Reading a designed three-helix binder against a CdiI immunity protein domain, one variant at a time

The target is a CdiI immunity protein domain-containing protein from Actinomadura craniellae, and the sequence shown may be one domain of it.

Target sequence: MVAQLVKLIVDLTWFLDSCDDEEVDPDWAVKWLEHIAHVLADLPPEQRTAVVTEVSSLATTNRSEAPAKWVASFAEATGLTDPEN

The binder is a minibinder of 81 residues, built mainly from three helices.

Starting binder sequence: SSKPEAVVEKFKRLLELLRELIESLKGEAVESEIEFAIEITDILLEAPEKIPKFKKYKKEFEKLREELEKLKKEFEKKKAA

This is the structural model for those sequences.
Amino acid sequence: MVAQLVKLIVDLTWFLDSCDDEEVDPDWAVKWLEHIAHVLADLPPEQRTAVVTEVSSLATTNRSEAPAKWVASFAEATGLTDPEN
Amino acid sequence: SSKPEAVVEKFKRLLELLRELIESLKGEAVESEIEFAIEITDILLEAPEKIPKFKKYKKEFEKLREELEKLKKEFEKKKAA
């Protein structure tokens, strides 16, 4: 269950980040990228850890539409590994 | 950079992933996952309004959004009982 949701989140994020400005309005894409990052940052610590673990699994098993290197950096890029304020 | 055909194919795969998630939620629903799936679907519903080549997928996502609302209501009923 968590794995399928995390895969969808990662692949959606890659879609928003990787499309050309001519195909996808960059202001629209950035708005939703920031929204997704905000939702992930608000997750309870146990759920944040589960997301980080599943993202690592996606990277190592190459099961995402995104490049494995991009997936491996996803948690840091979205702030999931950042210390709390 | 992505070609137009590649962008449409990526979007279609997001639809397929959402369908798979909804089928999984029918078996073992967790309220927070249903709510997150609804948020993702709402993002994807804006795409057809911003990107005309995705317009043909709008009704499919609307149908999936309705399925998620039904699942949410069913989950809330079970909690209340």

The site on the target is mostly helical. Its centre is greasy and aromatic: Leu5, Leu8, Ile9, Leu12 and Phe15 on one stretch, Trp28, Trp32, Ile36, Val39 and Leu40 on another. Charge surrounds this, with Lys7 and Asp11 beside Leu8, and Asp20, Glu22, Glu23 and Glu65 towards the edges. In the starting model, binder helix 1 runs along Leu8, Leu12 and Phe15, helix 2 covers Leu5, Ile36 and the two tryptophans, and Lys53 at the start of helix 3 pairs with target Glu23.

Structures and binding effects alike come from a prediction model; none has been measured in a laboratory. Each variant is compared with the reference, the best design so far.

What happens when Lys3Arg + Leu17Gln + Ile40Val + Ile51Met are made together? The variant is a better predicted binder, so all four substitutions carry forward into the reference. On helix 1, Leu17 touches target Lys7, Leu8 and Asp11; Gln17 keeps Leu8 and hydrogen-bonds to Asp11. An amide plausibly suits this charged spot better than a purely greasy side chain. On helix 2, Val40 still covers Leu8 and Leu12, while Met51, in a loop, reaches Trp28 as well as Val24. Arg3 has no steady contact. The four effects cannot be separated.

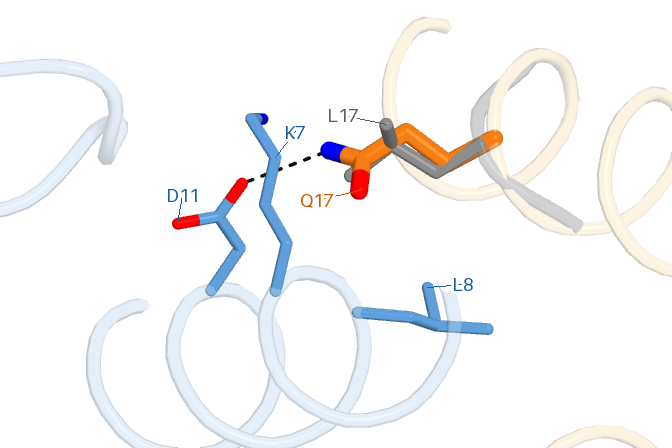
Leu17Gln in close-up, with the old side chain in gray, the new one in orange, and target residues Lys7, Leu8 and Asp11 in blue. Throughout, dashed lines are the polar contacts of just the one model drawn; the description keeps to bonds found in a majority of the models.

Does helix 1 tolerate Leu18Gln + Leu25Val? Predicted affinity is lower, and the reference stays. Leu18 rests against target Leu8, and Gln18 only grazes it. Leu25 has a light hold near the target's first residues, and Val25 has no steady contact. A likely reason is that a polar amide is a poor partner for Leu8, though the shorter side chain at 25 may contribute too.

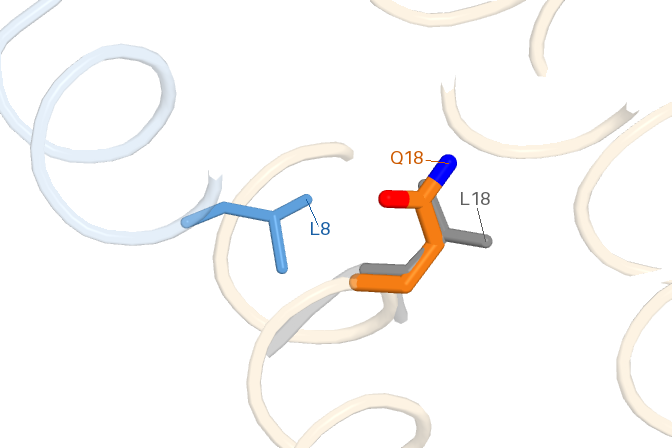
Leu18Gln beside target Leu8.

How does the interface respond to Val7His + Leu18Met + Ser24His + Leu44Trp? This is a much poorer predicted binder, and the reference is kept. Val7, on helix 1, touches target Phe15, Cys19 and Glu23. His7 gains a hydrogen bond to Glu23 but loses Phe15. Met18 has a weaker hold on Leu8, His24 gives up Ser24's hydrogen bond to Gln4, and Trp44 finds no steady contact. The larger side chains perhaps fit less well here, but which one costs most is unknown.

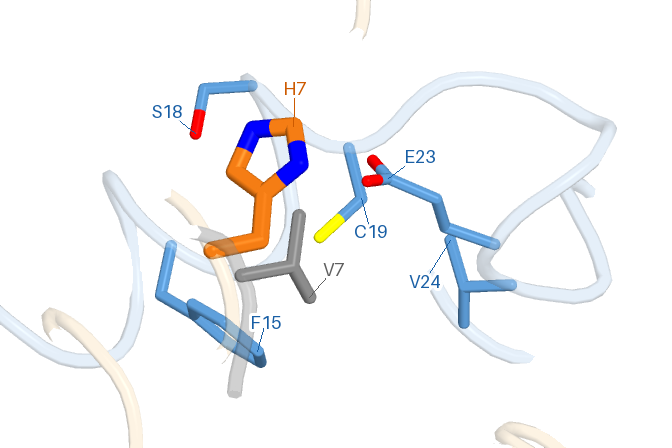
Val7His with target residues Phe15, Ser18, Cys19, Glu23 and Val24.

Can Lys10Gln + Met51Phe improve the edge of the site? Predicted affinity falls, so neither substitution is kept. Gln10, on helix 1, still lies against target Phe15, as Lys10 does. Phe51, in the loop, keeps Val24 and Trp28 and adds Asp25. The contacts therefore do not explain the loss. One possibility is that removing a positive charge matters on a target edge rich in acids.

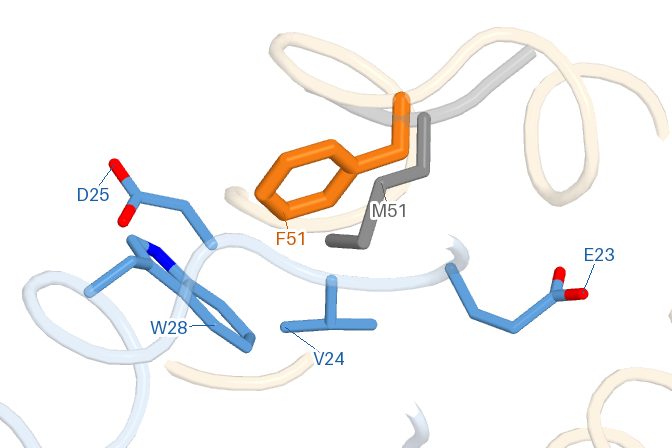
Met51Phe with target residues Glu23, Val24, Asp25 and Trp28.

What does shortening two acids on helix 2 do, with Glu33Asp + Glu35Asp? The variant is a better predicted binder and becomes the reference, now carrying Asp33 and Asp35. Glu33 lies against target Met1 and Leu5. Asp33 keeps both, and its side chain also hydrogen-bonds to the backbone of Val2. The shorter acid may simply fit better there. Residue 35 has no steady target contact before or after, so its share, if any, is unclear.

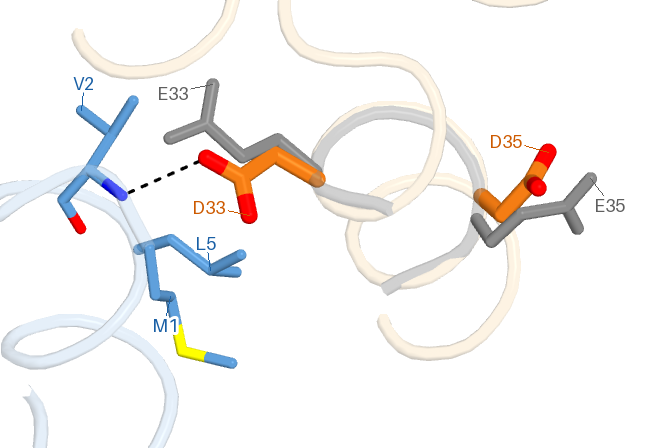
Glu33Asp and Glu35Asp with target residues Met1, Val2 and Leu5.

Is there room for Ser2Tyr + Arg13Gln + Gln17Arg + Glu39Pro? Predicted affinity is much lower, and the reference stands. Arg13, on helix 1, forms a salt bridge with target Glu65 that Gln13 cannot make. Arg17 pairs with Asp11 and Glu65, but sits close to Lys7, which has the same charge. On helix 2, Pro39 replaces Glu39's side-chain hydrogen bond to His35 with one from its own backbone. Tyr2 gains Phe15 and Ser18. Proline inside a helix usually disturbs it, which may weigh heavily, but the four changes are not isolated.

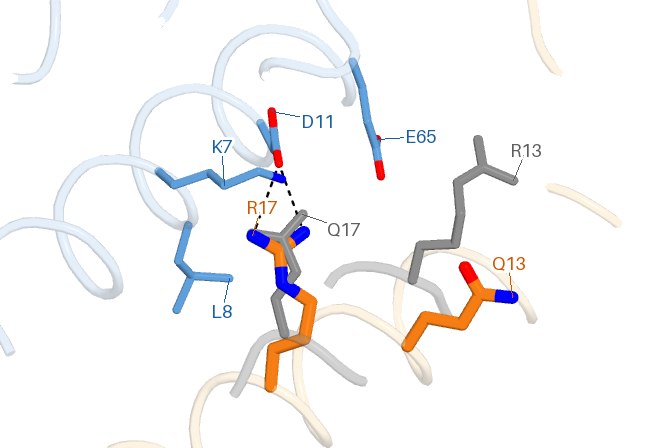
Gln17Arg and Arg13Gln with target residues Lys7, Leu8, Asp11 and Glu65.

What follows from Val7Met + Glu20Asp + Asp33Glu + Lys50Val? The result is a much poorer predicted binder, and nothing carries forward. Met7 keeps target Phe15 and Cys19 and adds Ser18, but loses Glu23. Asp20 only brushes Gln4, where Glu20 had a firmer hold. Val50 still touches Trp28. Glu33 reverses an earlier substitution and loses the hydrogen bond to Val2's backbone, a plausible part of the cost.

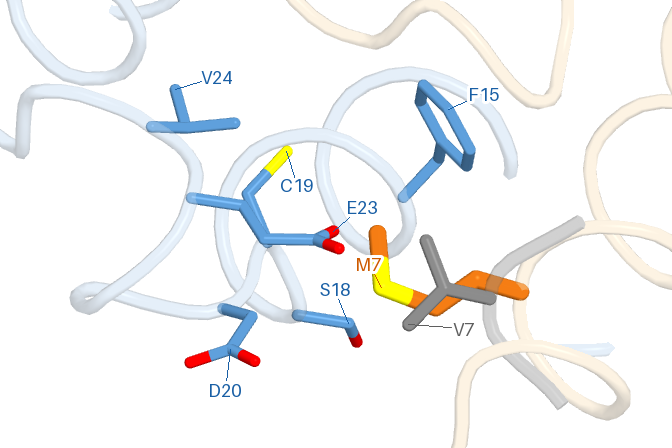
Val7Met with target residues Phe15, Ser18, Cys19, Asp20, Glu23 and Val24.

Would a bigger ring in the greasy centre help, as in Leu14Phe + Met51Leu? Predicted affinity drops sharply, and the reference is unchanged. Leu14, on helix 1, meets target Asp11, Leu12 and Phe15; Phe14 touches all three and Leu8 too. Leu51 keeps Val24 but loses Trp28. More contact at 14 does not bring stronger predicted binding, perhaps because the larger ring crowds the helices.

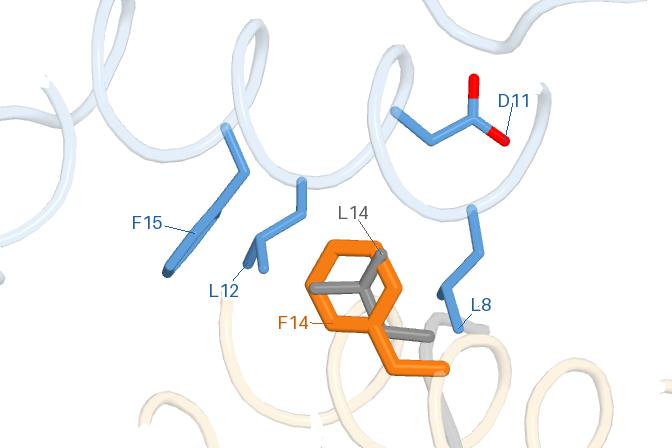
Leu14Phe with target residues Leu8, Asp11, Leu12 and Phe15.

How much depends on the side chains removed by Ser2Asn + Arg13Asn + Phe36Gly + Lys53Val? The variant is a poorer predicted binder, so the reference remains. Phe36, on helix 2, spans target Met1, Leu5, Ile9, Val39 and Leu40, while Gly36 only grazes Leu5. Asn13 still touches Glu65 without the salt bridge, and Val53 loses every contact with Glu23. Asn2 has none. Losing both greasy cover and charge pairing probably hurts, in proportions that cannot be told.

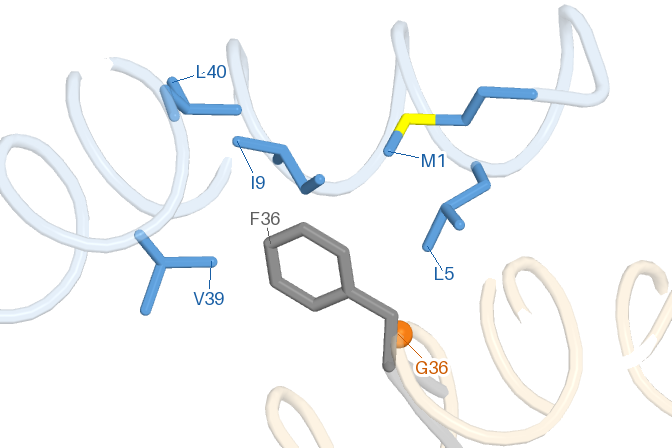
Phe36Gly with target residues Met1, Leu5, Ile9, Val39 and Leu40.

What do Glu39Arg + Glu46Leu + Met51Ser + Lys53Arg do around the tryptophans? This variant has much lower predicted affinity and is set aside. Glu46, on helix 2, both touches and hydrogen-bonds to target Trp28 and Trp32. Leu46 touches them, and His35, but cannot hydrogen-bond. Arg39 loses His35, Ser51 loses Val24 and Trp28, and Arg53 only brushes Glu22 and Glu23, despite keeping its positive charge. The loss of polar partners at several points is a reasonable suspect.

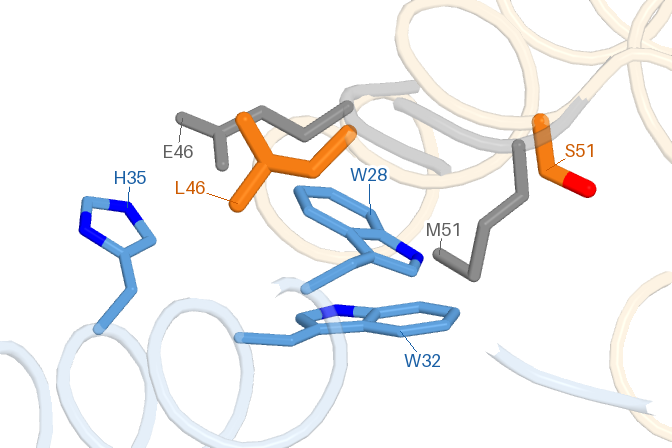
Glu46Leu and Met51Ser with target residues Trp28, Trp32 and His35, the old binder laid onto the new pose.

Do the small changes Ser2Ala + Phe54Leu matter? The variant is a poorer predicted binder, and the reference holds. Ser2, near the start of helix 1, makes only light contact around target Cys19 and Asp20, and Ala2 does little different. Phe54, on helix 3, lightly touches Phe15, Glu23 and Val24; Leu54 makes no steady contact. Losing an aromatic ring near Phe15 may contribute, and Lys53's hydrogen bond to Glu23's backbone also disappears.

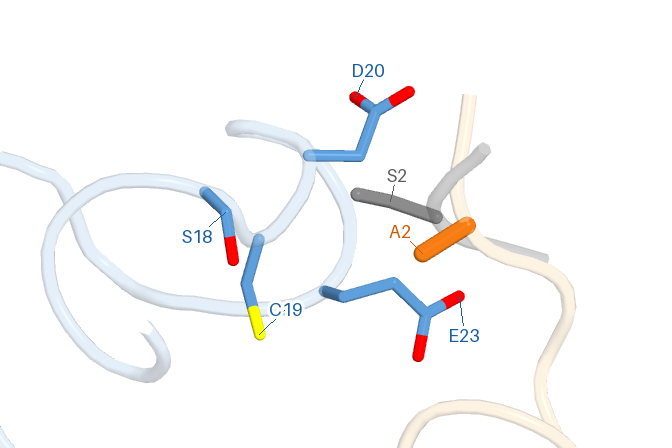
Ser2Ala with target residues Ser18, Cys19, Asp20 and Glu23.

Can the centre take Leu14Tyr + Glu20Tyr + Leu21Met + Phe36Tyr? Predicted affinity is much lower, and the reference stays. In the reference, Leu14 meets target Leu12 and Phe15, Leu21 meets Gln4 and Leu5, and Phe36 covers a broad greasy patch. For the variant, the model does not settle on a trustworthy placement, so its new contacts cannot be read and no single substitution can be blamed.

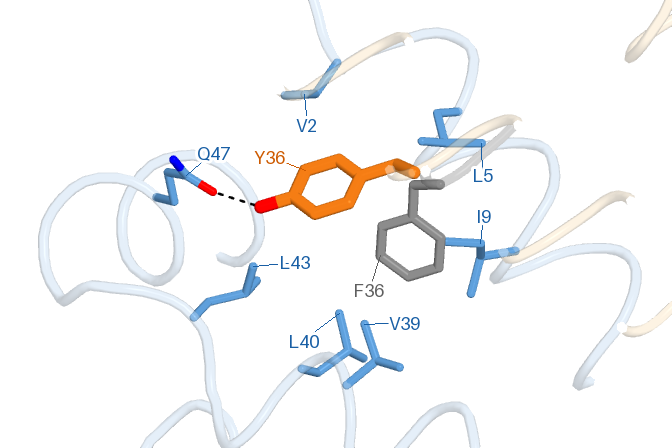
Phe36Tyr with target residues Val2, Leu5, Ile9, Val39, Leu40, Leu43 and Gln47.

Is an aromatic ring needed at position 11, given Phe11Met + Glu20Asp? Predicted affinity is about the same, so the reference is not replaced. Both Phe11 and Met11, on helix 1, lie against target Phe15. Asp20 loses Glu20's contact with Gln4. Met is also large and greasy, which may be enough at this spot.

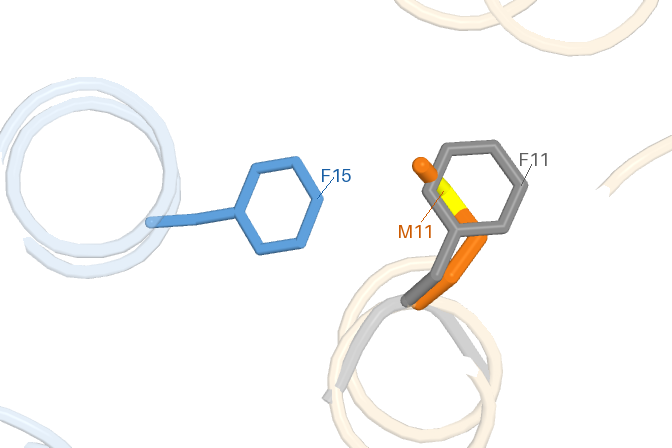
Phe11Met with target residue Phe15.

What is the effect of Pro4Asp + Leu25Ala + Asp33Asn + Phe36Leu? It is a much poorer predicted binder, and none of the four is kept. Leu36 holds target Leu5 and Ile9 but loses Met1, Val39 and Leu40. Asn33 swaps the hydrogen bond to Val2's backbone for one to Gln47 and loses Met1. Asp4 only grazes Glu23, and Ala25 makes just a faint contact. The smaller greasy side chain at 36 may well cover too little, but the others could share the cost.

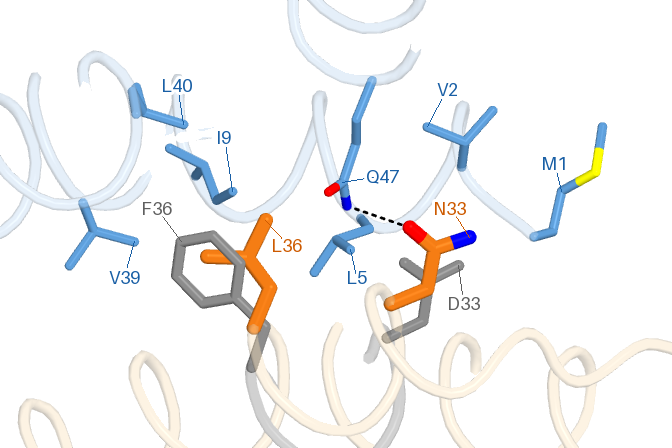
Phe36Leu and Asp33Asn with target residues Met1, Val2, Leu5, Ile9, Val39, Leu40 and Gln47.

What if position 36 shrinks further, in Pro4Glu + Phe36Ala? Predicted affinity is about level, and the reference remains. Ala36 keeps only target Leu5 from Phe36's broad patch, and Glu4, on helix 1, sits near Glu23, a like charge. Both changes look unfavourable on paper, so the contacts do not explain the even result.

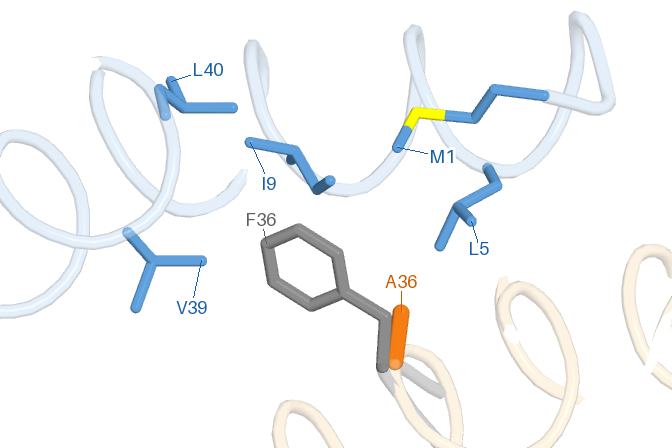
Phe36Ala with target residues Met1, Leu5, Ile9, Val39 and Leu40.

And Pro4Glu + Val7Thr + Ser32Leu + Glu39Met, with Phe36 intact? The variant is a better predicted binder and becomes the reference, carrying all four. Thr7 keeps target Phe15, Cys19 and Glu23. On helix 2, Leu32 rests on Leu43 and Gln47, where Ser32 only brushed Gln47, and Met39 gives up a hydrogen bond to His35 but adds Val39. Extra greasy cover on helix 2 is a likely gain. Glu4 still faces Glu23's like charge, so its own effect is uncertain.

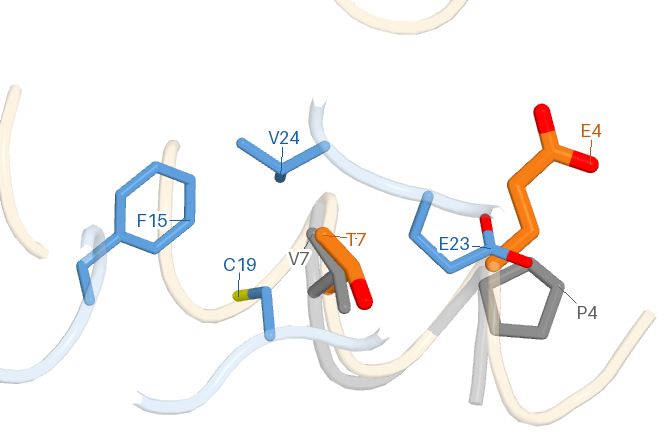
Val7Thr and Pro4Glu with target residues Phe15, Cys19, Glu23 and Val24.

Does a charge at 17 work now, in Gln17Arg + Leu32Gln? Predicted affinity is lower, and the reference stays. Gln17 hydrogen-bonds to target Lys7 and Asp11 and touches Leu8. Arg17 pairs with Glu65 instead, but lies near the like charge of Lys7. Gln32 hydrogen-bonds to Gln47 and loses Leu43. Repulsion from Lys7 is one plausible cost, and lost greasy contact is another.

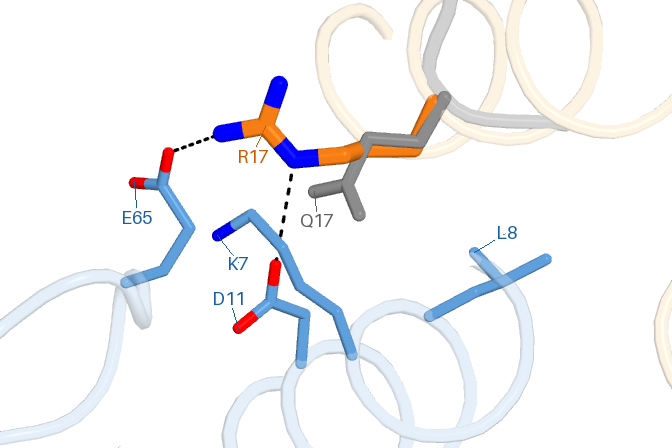
Gln17Arg with target residues Lys7, Leu8, Asp11 and Glu65.

The overall best is therefore the variant that introduced Glu4, Thr7, Leu32 and Met39, on top of Arg3, Gln17, Asp33, Asp35, Val40 and Met51. Its predicted affinity is much higher than the starting design's.

Final binder sequence: SSREEATVEKFKRLLEQLRELIESLKGEAVELDIDFAIMVTDILLEAPEKMPKFKKYKKEFEKLREELEKLKKEFEKKKAA

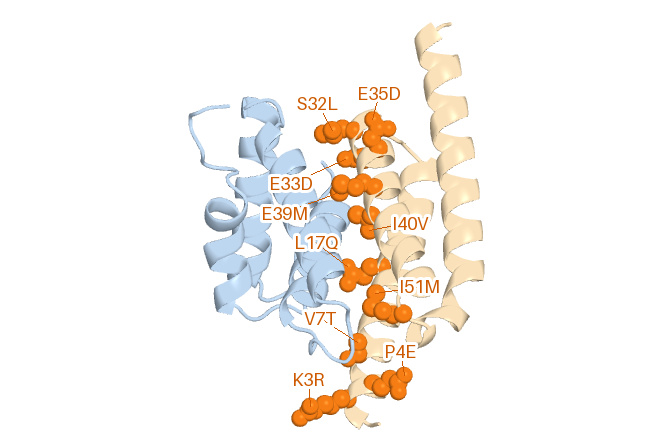
The whole final complex, with the target in pale blue, the binder in pale orange, and side chains that differ from the start as orange spheres.

What does this target want from a binder? The predictions favor a greasy core with polar groups placed precisely around it. On helix 1, Leu14 and Leu18 suit Leu8, Leu12 and Phe15; every replacement tried there sits in a poorer variant, always alongside other changes. Position 11 needs bulk, but seemingly not a ring. Position 7 favors a compact side chain, Val or Thr, over His or Met. Position 17 favors neutral, polar Gln near Lys7 and Asp11, and Arg there appears only in poorer variants.

On helix 2, Asp33 reaches Val2's backbone, and both Glu and Asn do worse in company. Leu32 and Met39 add greasy cover, and Glu46 serves the two tryptophans. Phe36 covers the most surface, yet the even result with Ala36 leaves its importance open. In the loop, Met51 fares better than Phe, Leu or Ser. At the edges, Arg13 and Lys53 answer Glu65 and Glu23.

The predictions advise against swapping these charged partners for neutral ones, enlarging position 14, or putting proline into helix 2. Most of these lessons come from substitutions made together, so they are leanings to test one at a time.